Side-chain replacements in an antibody Fv directed at a Coat F domain protein

The starting design was an antibody Fv lying across the helices and a C-terminal loop of a Coat F domain-containing protein from Thermoanaerobacteraceae. All structures and binding changes here came from computation, with no experiment to confirm them.

The target: MMVQIAISEMEKLQLRHHLGIEQVRAKKLAGYAEQVRDPALKNLLNQMNQVSQQHIGTLQSLLGQAGIPQSPATHF

The starting Fv: VH: QVQLKESGPGLVAPSQSLSITCTVSGFSITFRPVNWVRQPPEKGLEWLGMIRNDRYIYYNSALKSRLSITKDNSKSQVFLKMNSLQTDDTARYYCAMDNAYLGMKYWGQGTLVTVSA VL: NIMMTQSPSSLAVSAGEKVTMSCKSSQSLLDDYDDDLLLAWYQQKPGQSPKLLIYWASRRASGVPDRFTGSGSGTDFTLTINSVQTEDLAVYYCHQDKGAPTFGGGTKLEIK

Predicted starting complex, target first:
């Protein structure tokens, strides 16, 4: 469901900043999971990454609803 | 146990449209970008486009006017459509899933599409 | 777009030899948010789909033998195979996702 929302310039900056943090977190969790050999720890890191990916999707959706331009890279 | 499988028409006449379905199992496409990549026979890899978690789409700029990518999260399917095919669009078409910004870890086997009169 | 140039386009070596191949990008692949270089290497054996070998320029993906080593900085990257095995016959592609994803033209490795 696409809903156009109005947010302040400060809120846009905060959303972009938080998105950047979540993207770095997701990237690092995935990288750690690739390096870890213990299956239980690898599964935990992948689960944590999945949650981070959900947050990224929500933040990207909110930015899109606010009319903020999107980047072609996986970051932004 | 992540698996991707492309399903396409095989043979297509020039000027017609191509439709390919990528079916993903073992992982949720809700949380990962999915890429389309093609490879003409005996040639290199060409990225076609990507659909993001939030359904935003990036296309290869040279092909953008002919491409459409969509997905259905509930069916775990990603769709590629390409219009106005010509013989140089003959290629193996792959879907590939990003491993959280590390690159494309998971690839389908690809489906060969031949454009011939 | 960020252009990726690989060299050589092909090479042939004997099993056990060391192989080095180059990938150069038209702009820095350094991530805006940390020190990671957004450069990957893929191996494609005949008749197979590409396989991710190296991510962040130097990290081996899970299950990749340690004879494969990635290195580089900024715009200049190298894939090294320290002791080539017969099963390493493949085309090797570099790839960036700093911008809209692009692949290099590939380096074909043949075993004499």
């Amino acid at each position: 469901m696409m809903v156009q929302i109005a947010i302040s310039e400060m809120e846009k900056l905060q959303l972009r900043h938080h998105l950047g943090i979540e993207q770095v977190r997701a990237k690092k969790l995935a990288g750690y999971a690739e390096q870890v050999r213990d299956p239980a720890l690898k599964n935990l890191l992948n689960q944590m990454n999945q949650v981070s990916q959900q947050h990224i999707g929500t933040l990207q959706s909110l930015l899109g609803q606010a009319g903020i331009p999107q980047s072609p890279a996986t970051h932004f | 146990q992540v698996q991707l499988k492309e399903s396409g028409p095989g043979l297509v006449a020039p000027s017609q449209s191509l439709s390919i379905t990528c079916t993903v199992s073992g992982f949720s496409i809700t949380f990962r970008p999915v890429n389309w990549v093609r490879q003409p026979p005996e040639k290199g890899l060409e990225w076609l486009g990507m659909i993001r978690n939030d359904r935003y789409i990036y296309y290869n700029s040279a092909l953008k006017s002919r491409l459409s990518i969509t997905k259905d999260n509930s069916k775990s399917q990603v769709f590629l459509k390409m219009n106005s095919l010509q013989t140089d669009d003959t290629a193996r078409y792959y879907c590939a899933m990003d491993n959280a910004y590390l690159g494309m870890k998971y690839w389908g086997q690809g489906t060969l599409v031949t454009v011939s009169a | 777009n960020i252009m990726m140039t690989q060299s050589p386009s092909s090479l042939a070596v004997s099993a056990g030899e060391k192989v080095t191949m180059s990938c150069k990008s038209s702009q820095s692949l350094l991530d805006d948010y940390d020190d990671d270089l957004l450069l990957a290497w893929y191996q494609q054996k005949p008749g197979q789909s590409p396989k991710l070998l190296i991510y962040w320029a130097s990290r081996r993906a899970s299950g990749v033998p340690d004879r494969f080593t990635g290195s580089g900085s900024g715009t200049d990257f190298t894939l090294t195979i320290n002791s080539v095995q017969t099963e390493d016959l493949a085309v090797y592609y570099c790839h960036q996702d700093k911008g809209a994803p692009t692949f290099g033209g590939g380096t074909k490795l043949e075993i004499k």

HC and LC mark heavy- and light-chain residues, numbered sequentially along each chain, and residues without a chain label are the target's. LC D31, D34 and D36 formed salt bridges in the K27/K28 patch, with LC Y55 and W56 nearby against G31. HC K105 paired with E34, while HC CDR-H2 reached Q53, Q60 and the loop from Q70 to P72. Each variant was compared with the reference, the best design up to that point.

The first variant combined HC R32Y/Y101F with LC Y55H. HC R32 had grazed N49 and Q53, HC Y101 had rested on K27, T74 and H75, and framework residue LC Y55 had hydrogen-bonded to Q35 and the G31 backbone. It was predicted to bind more weakly. HC Y32 gained a hydrogen bond to N49, but HC F101 lost T74 and LC H55 held no lasting contact. The shorter histidine may have been unable to span the gap, though the replacements could not be judged separately.

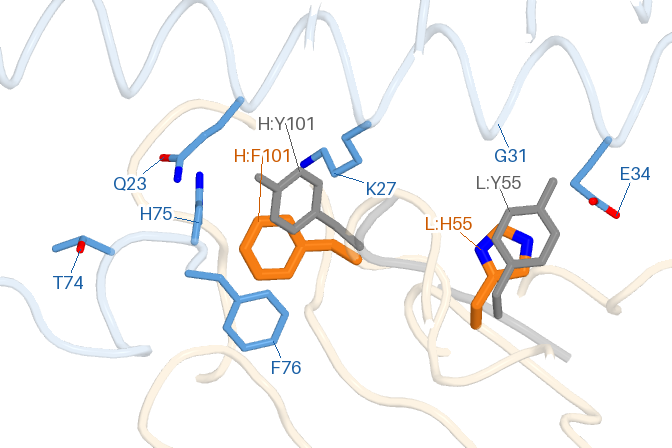
HC Y101F and LC Y55H near K27, G31, E34 and H75, with old side chains gray, new ones orange and target residues blue. In every panel, a dashed line is a polar contact in that particular model; a bond that most other predictions lack is treated as absent in the text.

HC D54S with LC G99I altered an aspartate lying against Q60 and a glycine at the edge of A73. Predicted binding was essentially unchanged. HC S54 left the target and LC I99 only brushed P72, suggesting that neither position carried much load.

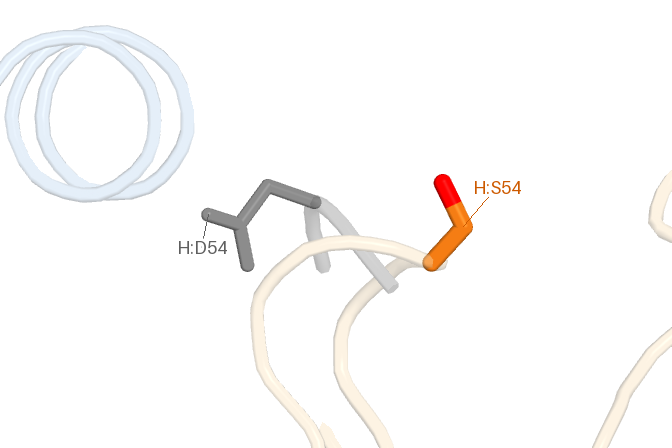
HC D54S, with the old binder laid onto the new pose and no target residue close enough to draw.

LC L38F enlarged a CDR-L1 leucine that just reached K27 and H75. This was predicted to weaken binding. The ring settled against both residues, while LC Y55 lost G31. Its bulk may have disturbed its neighbors, but the contacts offered no firm explanation.

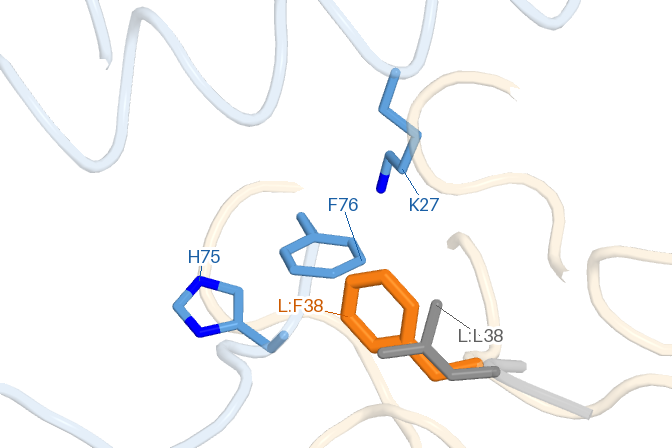
LC L38F beside K27, H75 and F76.

In CDR-L2, LC A61E replaced an alanine in faint contact with E34. The variant was predicted to bind much more weakly, and its pose could not be modelled reliably. A carboxylate so close to E34 would plausibly be repelled.

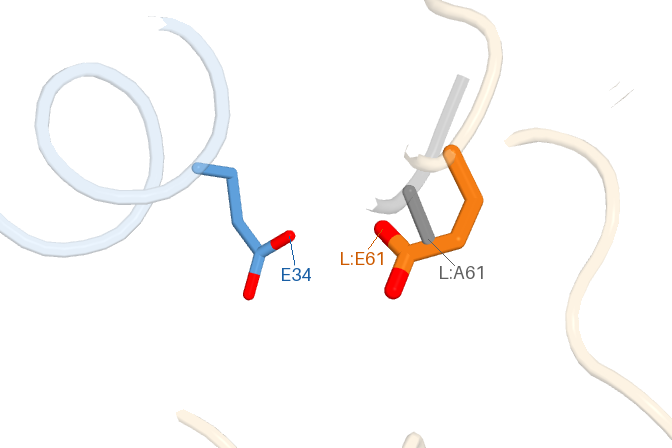
LC A61E beside E34.

HC R32K/R52Y/Y101D changed one residue in each heavy-chain CDR. HC R32 and Y101 sat as before, and HC R52 had lain against Q60 while hydrogen-bonding to Q70. Together they were predicted to weaken binding greatly. With no trustworthy pose, the loss could not be traced to any one replacement.

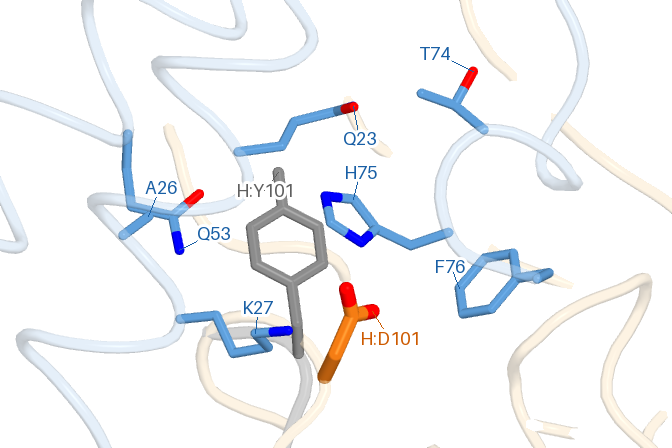
HC Y101D among Q23, K27, T74 and H75.

HC R52Y/Y56N paired the same arginine replacement with one at a tyrosine that skimmed Q70. The pair was predicted to bind more weakly, again with an uncertain pose. A rigid ring may be a poor substitute for arginine's flexible hydrogen-bond donor among glutamines, although HC Y56N could also have contributed.

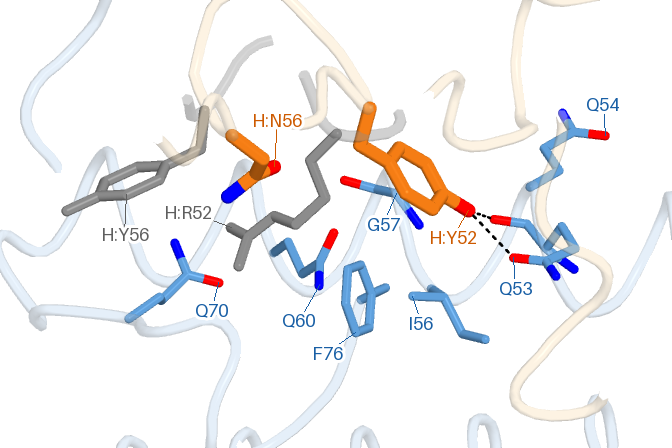
HC R52Y/Y56N near Q53, Q60 and Q70.

HC Y58H replaced a CDR-H2 tyrosine that lay on S71 and P72 and hydrogen-bonded to the S71 backbone. This variant was predicted to bind much more tightly and became the reference. The histidine gave up the hydrogen bond but rested on Q70, S71 and P72. HC R52 gained a hydrogen bond to Q53, as it had with HC D54S and LC G99I to no net effect, so that bond alone did not explain the gain. The smaller ring probably let CDR-H2 seat better against the target loop.

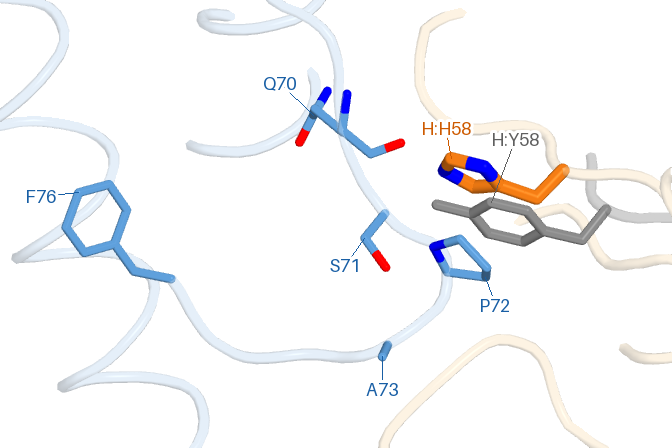
HC Y58H against Q70, S71 and P72.

On this background came HC R55G/Y101L with LC Y33F. HC R55 now lay along S61, G64 and Q65, HC Y101 touched Q23, K27, I56 and T74, and LC Y33 covered G20, V24 and H75. The combination was predicted to weaken binding. The pose shifted, HC G55 lost the target, HC L101 touched K27 and F76, and LC F33 no longer reached H75. Stripping the side chain from HC position 55 was one plausible cost.

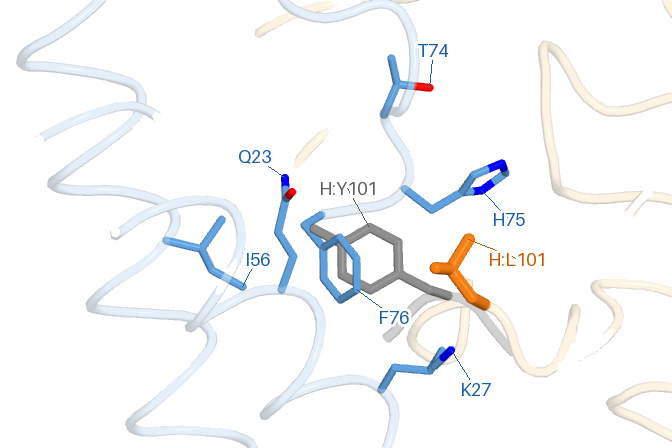
HC Y101L among Q23, K27, I56, T74 and F76.

HC P33E/Y101I changed the same tyrosine along with a CDR-H1 proline that grazed Q53. The variant was predicted to bind far more weakly. HC I101 kept only K27, HC E33 scarcely reached Q60, and HC R52 stopped packing against Q60. An unpartnered charge or an awkward branched side chain might have been responsible, but the contacts did not settle which.

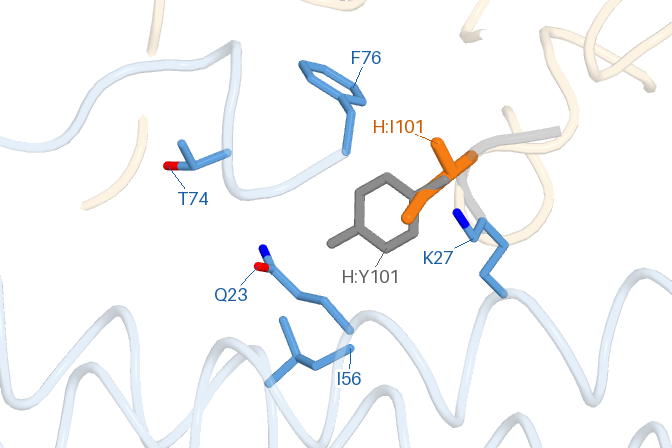
HC Y101I near Q23, K27, I56 and T74.

HC Y56L/H58Y restored tyrosine where histidine lay on Q70 to P72. It also replaced HC Y56, which in the reference rested on Q60 and Q70 and hydrogen-bonded to the backbone of S71 and P72. These replacements were predicted to weaken binding sharply. HC Y58 regained its bond to S71, but HC L56 had no hydroxyl for the loop, and HC R52 and N53 lost contacts on the helix. The reversal agreed with a preference for histidine, although the leucine's share was unknown.

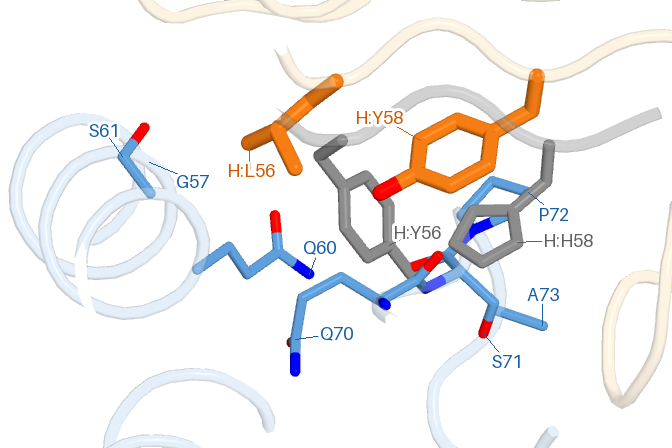
HC Y56L/H58Y near G57, Q60, Q70, S71 and P72.

HC R52K came with LC A100E. The arginine had hydrogen-bonded to Q53 and Q60 and leaned on I56, while the alanine lightly touched P72. The pair was predicted to bind much more weakly. HC K52 retained only its bond to Q53, and LC E100 found no stable partner. Lysine kept the charge but probably could not bridge the glutamines as a broad guanidinium group could, though the glutamate may have cost something too.

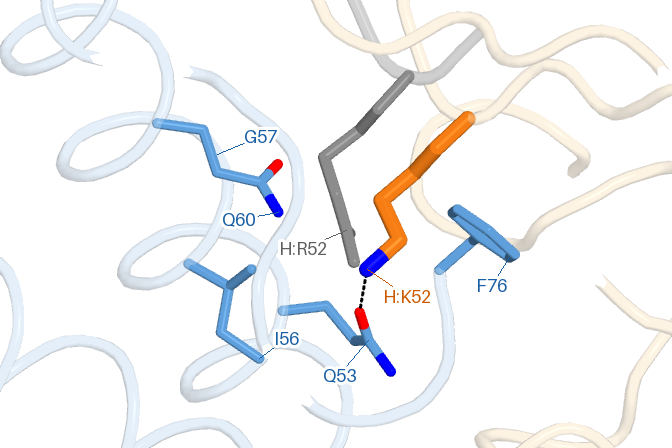
HC R52K near Q53, I56 and Q60.

LC L38P/G99A/A100L altered residues in marginal contact with K27 and H75, with A73, and with P72, respectively. Predicted binding stayed about level. LC L100 packed against P72, LC A99 remained peripheral and LC P38 left the target, while LC D31 and D36 lost their salt bridges to K27. Gains and losses may have cancelled.

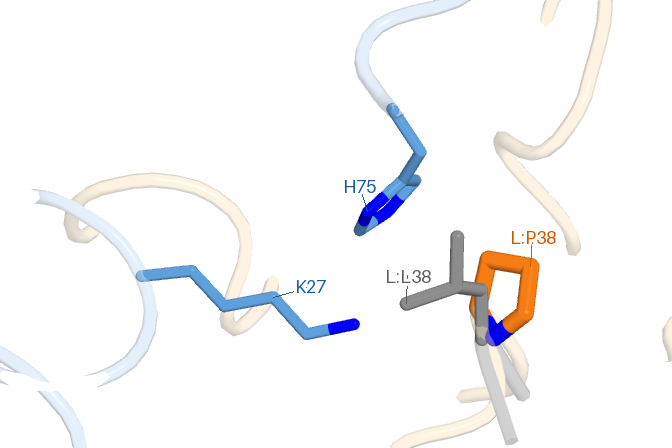
LC L38P near K27 and H75.

LC W56Y replaced the CDR-L2 tryptophan spread over K27, K28 and G31. On its own it was predicted to weaken binding greatly. The tyrosine stayed on K27 and hydrogen-bonded to its backbone, but lost K28 and G31, and LC Y55 also came away from G31. The wide indole seemed better suited to covering the lysine stems and the flat helix surface exposed by glycine.

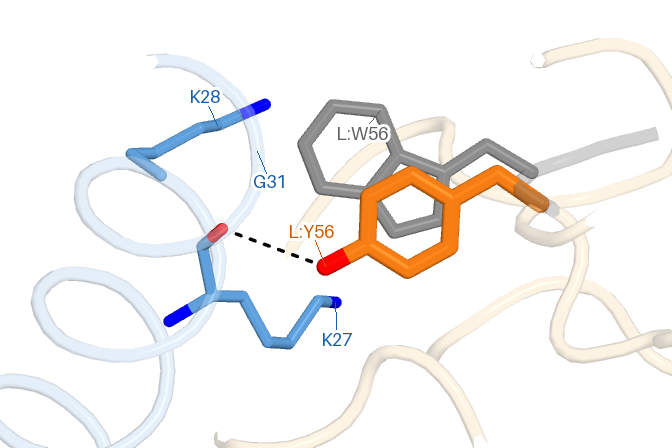
LC W56Y against K27, K28 and G31.

HC D54E/Y101S was combined with LC D97R. HC D54 had no persistent contact in the reference, HC Y101 touched Q23, K27, I56 and T74, and LC D97 in CDR-L3 grazed A73. This variant was predicted to bind more tightly, and all three replacements were carried forward. HC E54 stayed off the target, HC S101 touched only K27, and LC R97 reached F76. The tyrosine was evidently dispensable in this setting. A small serine may have left room for the long arginine to approach the target's tail, but neither was tested alone.

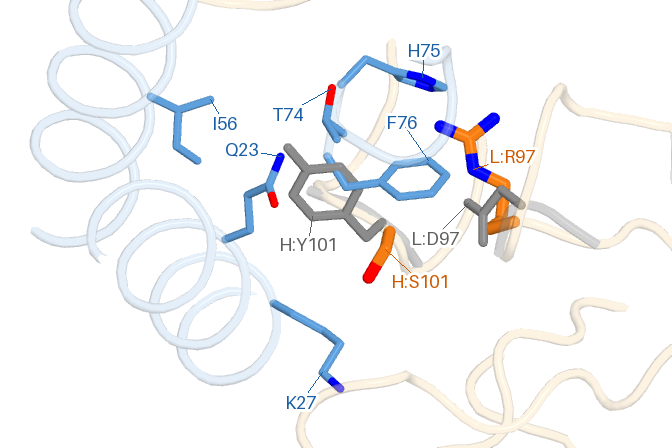
HC Y101S and LC D97R near K27, T74, H75 and F76.

HC P33I/R55M replaced the proline beside Q53 and the arginine along S61, G64 and Q65. The pair was predicted to strengthen binding and became the reference. HC I33 made no lasting contact. HC M55 packed on M2, S61 and G64, its backbone hydrogen-bonded to Q70, and HC N53 gained a bond to S61, although LC R97 left F76. Methionine plausibly kept the reach that glycine had lacked while offering M2 a nonpolar partner, but an indirect effect of the isoleucine remained possible.

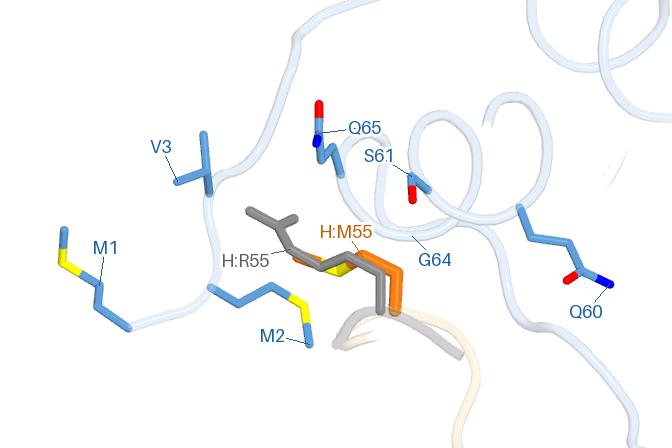
HC R55M near M2, S61, G64 and Q65.

That variant was the best overall, carrying HC P33I/D54E/R55M/Y58H/Y101S and LC D97R. It was predicted to bind much more tightly than the start, with a confidently modelled interface.

The final Fv: VH: QVQLKESGPGLVAPSQSLSITCTVSGFSITFRIVNWVRQPPEKGLEWLGMIRNEMYIHYNSALKSRLSITKDNSKSQVFLKMNSLQTDDTARYYCAMDNASLGMKYWGQGTLVTVSA VL: NIMMTQSPSSLAVSAGEKVTMSCKSSQSLLDDYDDDLLLAWYQQKPGQSPKLLIYWASRRASGVPDRFTGSGSGTDFTLTINSVQTEDLAVYYCHQRKGAPTFGGGTKLEIK

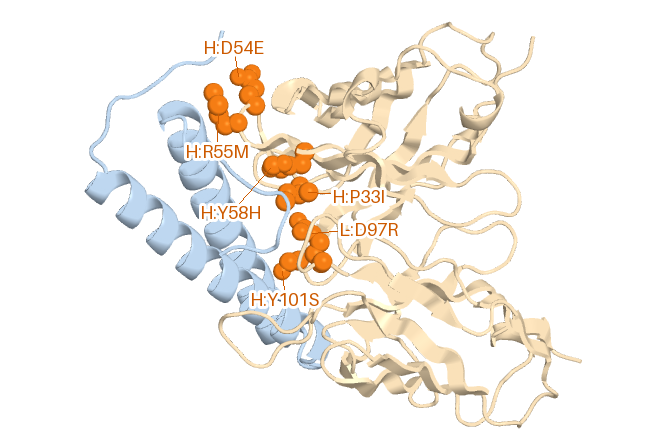
The final complex, with the target pale blue, the binder pale orange and side chains that differ from the start as orange spheres.

On the K27 to Q35 helix, the predictions favored a broad tryptophan at LC 56 and, less certainly, tyrosine at LC 55. The best design also kept LC D31, D34 and D36 facing the lysines and HC K105 facing E34, though these were never replaced. Across Q53, Q60 and the Q70 to P72 loop, the clearest preference was a compact histidine at HC 58. Combined variants also supported arginine at HC 52, tyrosine at HC 56, a long nonpolar side chain at HC 55, and serine at HC 101 together with arginine at LC 97. The predictions argued against an acid at LC 61 beside E34, a bulky ring at LC 38 and a narrower ring at LC 56.